User: I have a nanobody and its target, the bacterial circadian clock protein KaiB.

Target sequence: MQSQEKFRLKLYVTDHTLRSRQALVQLQRLCEEQFPNLYELEVVDVLEHPAEARAQRILATPTVVRELPHPIRRIIGDLADVDKVLAGLALHPETKDRGK

Starting nanobody: EVQLAESGGGLVEPGGSLRLSCAASGRISGLGSAGWGRQAPGKQRELVATITSSGTTNYVDSVKGRFTISRDNAKNTVYLQMNSLKPEDTAVYYCNAVARTRSRLFPLSWGQGTQVTVSS

A model of the two together, with the target as the first chain:
Amino acid sequence: MQSQEKFRLKLYVTDHTLRSRQALVQLQRLCEEQFPNLYELEVVDVLEHPAEARAQRILATPTVVRELPHPIRRIIGDLADVDKVLAGLALHPETKDRGK
Amino acid sequence: EVQLAESGGGLVEPGGSLRLSCAASGRISGLGSAGWGRQAPGKQRELVATITSSGTTNYVDSVKGRFTISRDNAKNTVYLQMNSLKPEDTAVYYCNAVARTRSRLFPLSWGQGTQVTVSS
Repeated sequence: MQSQEKFRLKLYVTDHTLRSRQALVQLQRLCEEQFPNLYELEVVDVLEHPAEARAQRILATPTVVRELPHPIRRIIGDLADVDKVLAGLALHPETKDRGK
Repeated sequence: EVQLAESGGGLVEPGGSLRLSCAASGRISGLGSAGWGRQAPGKQRELVATITSSGTTNYVDSVKGRFTISRDNAKNTVYLQMNSLKPEDTAVYYCNAVARTRSRLFPLSWGQGTQVTVSS
């Protein structure tokens, strides 16, 4: 999928505790800094949507799922390490043109 | 486009009180969960209080019993009542929230923050 389509991310969290809010803030900051206008981020509270969490096989929170582009990628746990998150979700800062 | 705006900061003596407000502007069905964080000079931003859409609250130990987070869903506004303020509470305070649009939740960008200064 090319530059006109956005990465689609879902962040699965529980109860929106301080830990869950931290994960959201870290992911939002990463996306805004590295992929401005190139992503959509939705938050799913697994307590509000247990059937979706089960169907998506969410085993732990926080979990980030990249739904687009295919194939689906996910990372579980601590989102503070930007390089680990980028690698685990196969996300690249901008297109190659930015990196030149 | 929906934005958060923090207000209510100021200069206060130790032991004093301030009430911060965070209003969401723009077209949304309402706020989901929200929270307040703070960032002191040279330090990382830390969350200090959170509130769920149903009103359940959580606090870090350093502010328990002194800070109270609350919400007014009709105004899409979140508040932080800060009592018994200490010099170590000095920071820029930022709110965060998710917005509900139909059945979806999406995060709002942090606002500009509001400065709280506690000094003798």

How does it sit?

Expert: The structures and effects described here all come from computational prediction, not measurement. Numbering runs sequentially along each chain, without an antibody scheme.

The binder's Ser33 and Asn96 hydrogen-bond to Arg21 on a target helix, while its Leu47, Thr50 and Trp110 cover target Leu18, Arg21, Gln22 and Val25. In CDR3, Leu105 pairs backbone to backbone with target strand residue Val43, and Arg100 and Arg104 form salt bridges with target Glu48 and Glu42, respectively.

User: What does valine in place of Ala34 do, in the binder's CDR1?

Expert: It is predicted to boost binding, and this becomes the best design so far. Like alanine, valine only grazes target Arg21, but the binder gains hydrogen bonds from Ser33's backbone to Arg21 and from Asn96 to target Gln28. The branched side chain may steady its neighbors.

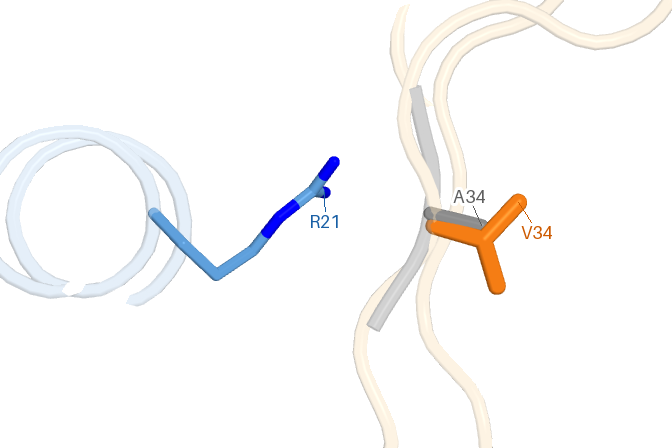
Valine in place of Ala34 near target Arg21, with the old side chain gray, the new one orange and target residues blue. The close-ups each come from a single predicted structure, whose polar contacts are dashed; some don't hold up in repeat predictions, and the text doesn't count them.

User: Next, alanine in place of Ser33, tyrosine in place of Thr52, phenylalanine in place of Asn58 and histidine in place of Arg104?

Expert: This candidate is predicted to be very harmful, with no reliable placement on KaiB. It removes the hydroxyl that bonds to target Arg21 and the charge that pairs with target Glu42, and adds bulk near target His16 and Leu18. Any of these could contribute.

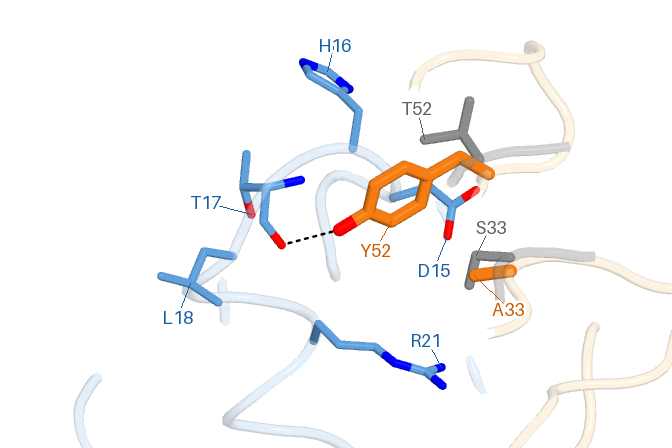
Tyrosine in place of Thr52 and alanine in place of Ser33, with target His16, Leu18 and Arg21.

User: And aspartate in place of Leu105, in CDR3?

Expert: Predicted binding diminishes sharply, and the complex becomes uncertain. Leucine rests against target Val43, and a charged side chain may be harder to accommodate there in this version of the loop.

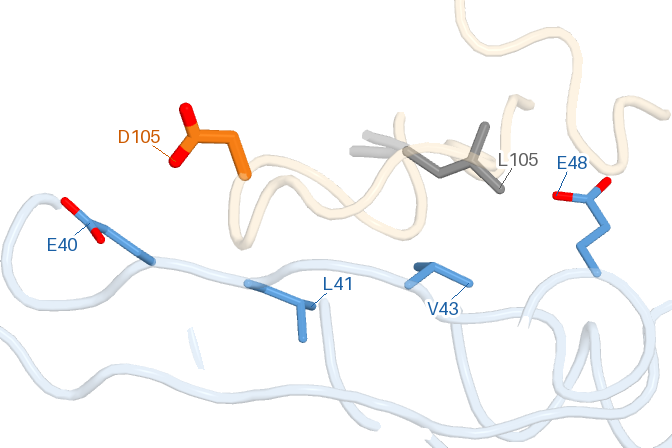
Aspartate in place of Leu105, overlaid on the earlier pose, with target Val43 and Glu48.

User: How about tyrosine in place of Thr56, in CDR2?

Expert: It is predicted to make little difference and is not kept. Threonine has no lasting contact and tyrosine merely brushes target His16, while binder Pro107 loses its packing against target Gln28.

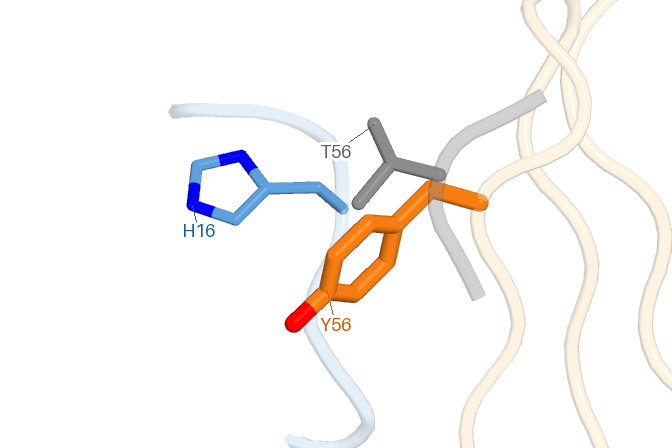
Tyrosine in place of Thr56, with target His16.

User: What about tryptophan in place of Gly35, leucine in place of Asn96, and tyrosine in place of both Leu105 and Phe106?

Expert: Together they are predicted to diminish binding greatly, and no dependable pose emerges. Leucine cannot make Asn96's side-chain hydrogen bonds to target Arg21 and Gln28, and tryptophan may crowd Arg21, though no replacement is isolated.

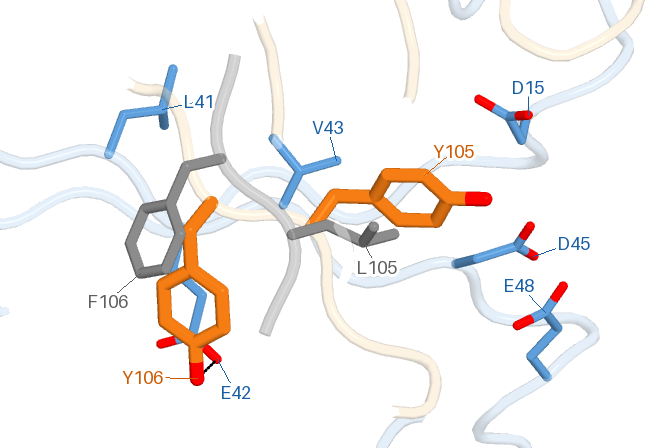
Tyrosine in place of Leu105 and Phe106, with target Glu42 and Val43.

User: Isoleucine in place of Gly32, in CDR1?

Expert: That is predicted to be helpful, giving a new best design so far. Glycine has no steady contact, whereas isoleucine lays a nonpolar surface against target His16. Binder Val98 and Leu47 also gain packing on target Arg21 and Val25, respectively, apparently outweighing the loss of the hydrogen bonds that came with Val34.

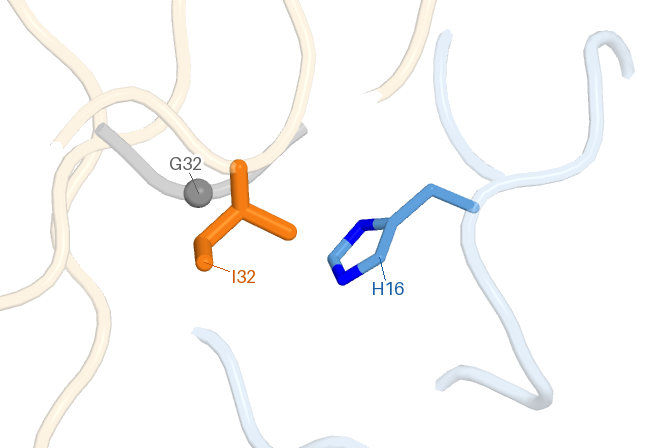
Isoleucine in place of Gly32, with target His16.

User: On that design, aspartate in place of Leu105 with tyrosine in place of Phe106?

Expert: The pair is predicted to be harmful. The binder shifts, and position 105 gives up its pairing with target Val43, only skimming target Tyr39, Glu40 and Leu41. The ring at 106 moves from target Glu42 to Glu32.

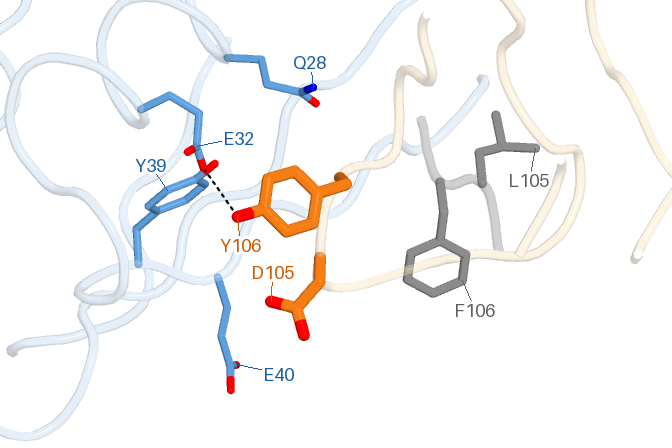
Aspartate in place of Leu105 and tyrosine in place of Phe106, with target Glu32, Tyr39 and Glu40.

User: Consider isoleucine in place of Val34, glutamate in place of Asn96, threonine in place of Leu105 and leucine in place of Phe106.

Expert: A large drop in binding is predicted, without a trustworthy pose. The candidate alters a hydrogen-bond partner of target Arg21 and two residues lying along target Glu42 and Val43, so the cause is unresolved.

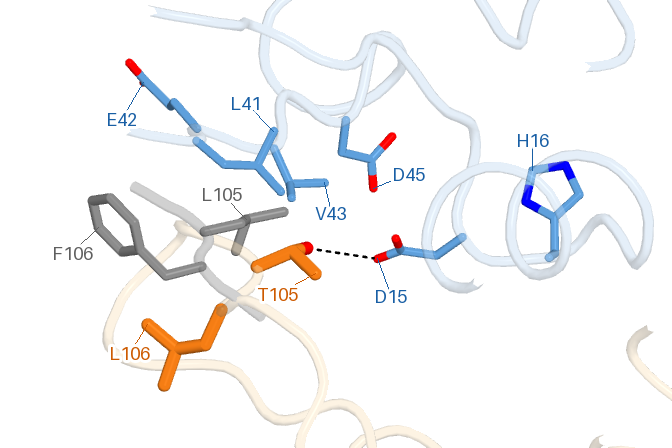
Threonine in place of Leu105 and leucine in place of Phe106, with target Glu42 and Val43.

User: What about aspartate in place of Leu105 alone, now that Ile32 is present?

Expert: It is predicted to be very harmful. Position 105 loses steady contact with KaiB, and binder Phe106 leaves target Glu42. Binder Leu108 gains packing on target Leu24 and Val25, which seems a poor substitute for the strand pairing.

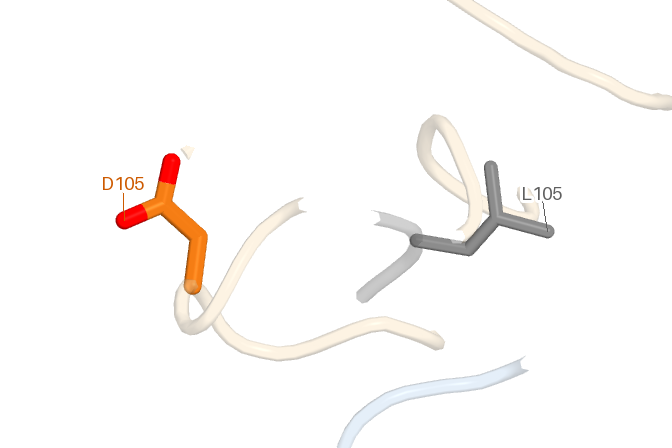
Aspartate in place of Leu105.

User: Phenylalanine in place of Val98, in CDR3?

Expert: This is predicted to diminish binding severely, leaving the binder's position uncertain. Valine fits against target Arg21, and the larger ring probably lacks room.

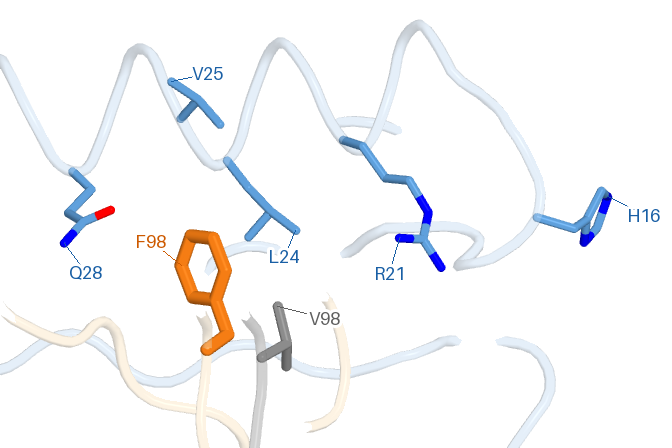
Phenylalanine in place of Val98, with target Arg21, Leu24 and Val25.

User: Take proline in place of Ile32, lysine in place of Thr101, asparagine in place of Leu105 and tyrosine in place of Phe106.

Expert: The combination is predicted to diminish binding. The pose moves, and although Tyr106 hydrogen-bonds to target Glu32, the pairing with target Val43 and the salt bridge to target Glu48 disappear. Proline lacks isoleucine's packing on target His16, and lysine finds no steady partner.

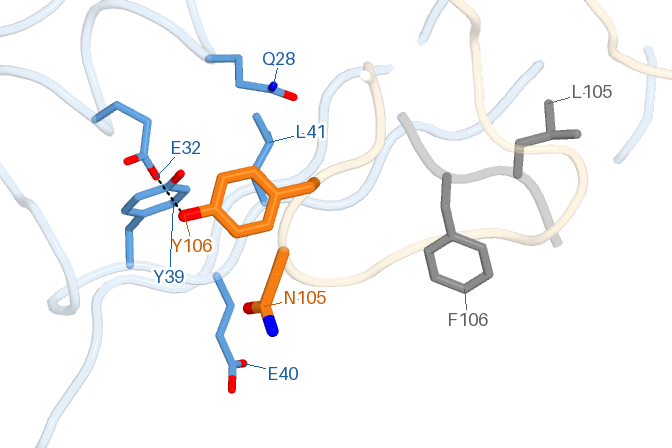
Asparagine in place of Leu105 and tyrosine in place of Phe106, with target Glu32, Tyr39 and Leu41.

User: Aspartate in place of Asn58, in CDR2?

Expert: It is predicted to be harmless but no real gain, so it is set aside. The similarly sized aspartate sits more snugly against target Leu18, which offers its charge no partner.

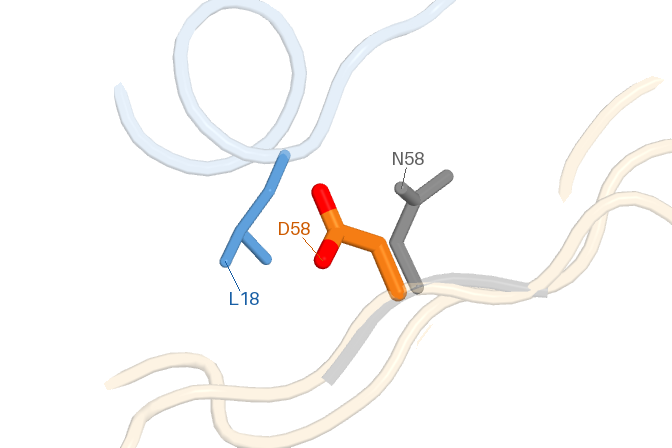
Aspartate in place of Asn58, with target Leu18.

User: Methionine in place of Leu108, in CDR3?

Expert: That replacement is predicted to be harmful. Both residues hydrogen-bond to target Gln28 through the backbone, and the contacts do not explain the decline.

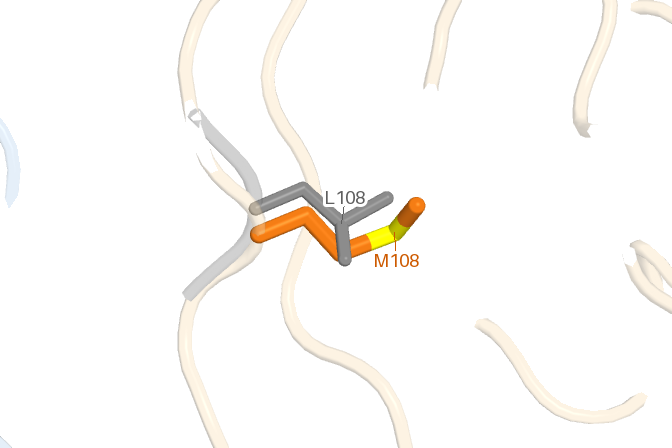
Methionine in place of Leu108.

User: Histidine in place of Tyr59, with phenylalanine in place of Leu105?

Expert: Binding is predicted to diminish greatly, and no convincing complex forms. Tyr59 only grazes target Leu18, whereas Leu105 holds target Val43, so phenylalanine is the likelier culprit, though neither appears alone.

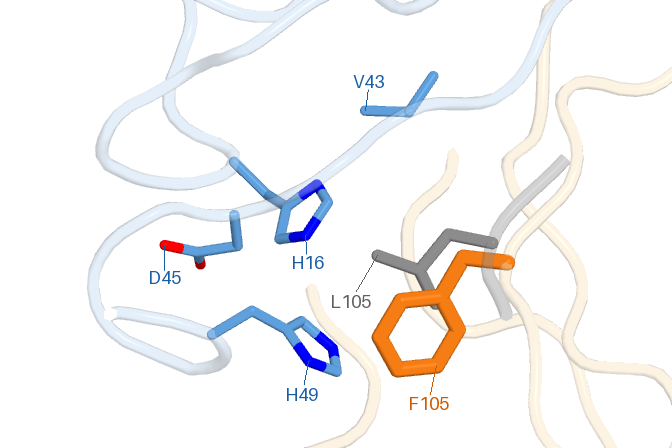
Phenylalanine in place of Leu105, with target His16 and Val43.

User: Arginine in place of Ile32, phenylalanine in place of Val98, isoleucine in place of Arg104 and alanine in place of Leu108?

Expert: This set is predicted to be very harmful, with no credible pose. Phe98 has that effect by itself, so little can be inferred about the others, including the removal of the charge facing target Glu42.

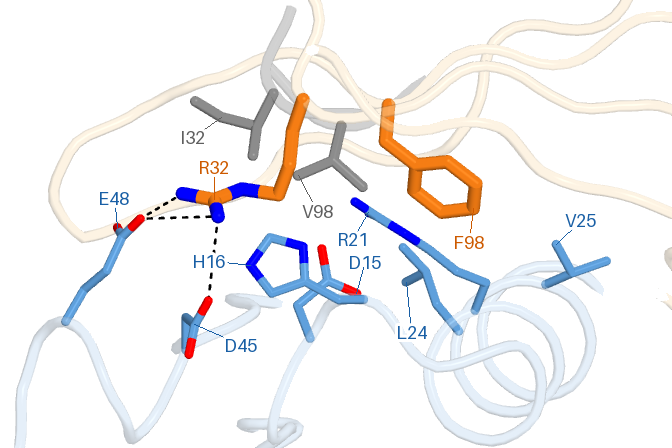
Phenylalanine in place of Val98 and arginine in place of Ile32, with target His16 and Arg21.

User: Serine in place of Gly30, glycine in place of Ser103, aspartate in place of Leu105 and tyrosine in place of Phe106?

Expert: These are predicted to boost binding, and all join the best design so far. Here Asp105 keeps the backbone pairing and packing with target Val43, despite the nearby like charge of target Glu48, while Tyr106 brushes target Leu41.

Asp105 and Tyr106 are predicted to be harmful as a pair, so Ser30, Gly103 or both make the difference, though neither adds a contact. Glycine's flexibility may let CDR3 hold the strand while accommodating aspartate.

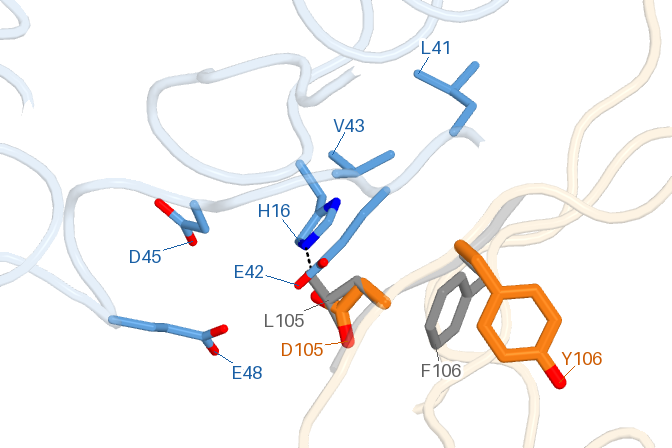
Aspartate in place of Leu105 and tyrosine in place of Phe106, with target Leu41, Val43 and Glu48.

User: Leucine in place of Ile28, with aspartate in place of Asn58?

Expert: The two are predicted to be helpful and are kept. Position 28, in CDR1, still has no steady target contact, and Asp58 lies against target Leu18 as asparagine does. Binder Thr50 regains packing on Leu18, but the contacts do not show which replacement matters.

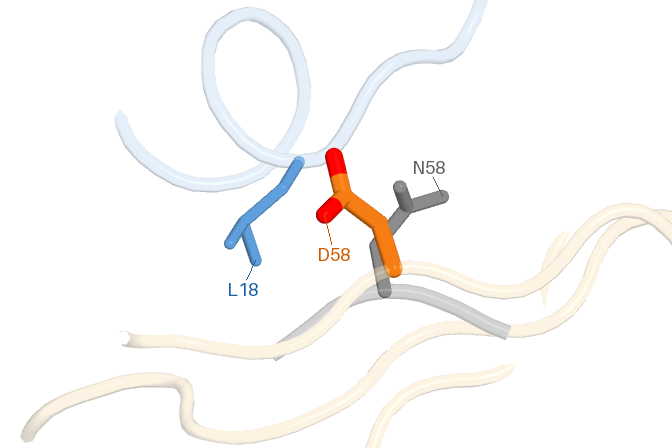
Aspartate in place of Asn58, with target Leu18.

User: Which design is best overall?

Expert: That last candidate, predicted with a confident interface and far stronger binding than the start. It carries Leu28, Ser30, Ile32, Val34, Asp58, Gly103, Asp105 and Tyr106.

Final sequence: EVQLAESGGGLVEPGGSLRLSCAASGRLSSLISVGWGRQAPGKQRELVATITSSGTTDYVDSVKGRFTISRDNAKNTVYLQMNSLKPEDTAVYYCNAVARTRGRDYPLSWGQGTQVTVSS

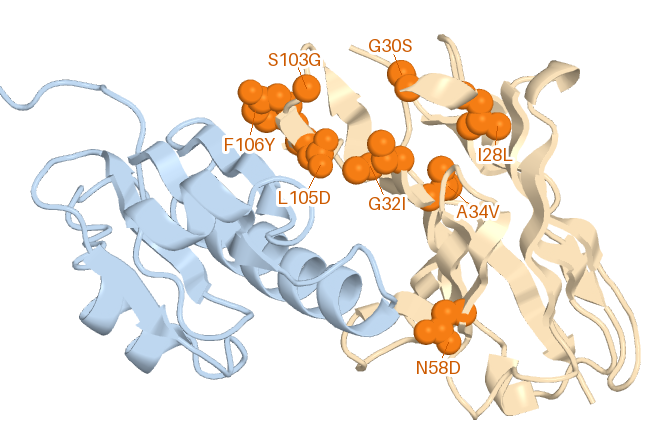
The final complex, with KaiB pale blue, the nanobody pale orange and side chains differing from the start as orange spheres.

User: What does KaiB want from a binder?

Expert: The predictions favor gripping both its helix and its strand. Around target Arg21, they favor small hydrogen-bonding side chains at binder positions 33 and 96 and compact valines at 34 and 98. Binder Ile32 supplies nonpolar packing on target His16, with Leu47, Thr50, Pro107 and Trp110 covering the helix face.

Along the strand, they favor backbone pairing between binder position 105 and target Val43, with an aromatic ring at 106 against target Glu42. Binder Arg100 and Arg104 supply positive charge for target Glu48, Glu42 and Glu52.

They disfavor phenylalanine at 98, methionine at 108 and changes that pull CDR3 off Val43. Position 105 depends on its context: leucine holds the strand, while aspartate does so only in designs that also carry Ser30, Gly103 and Tyr106.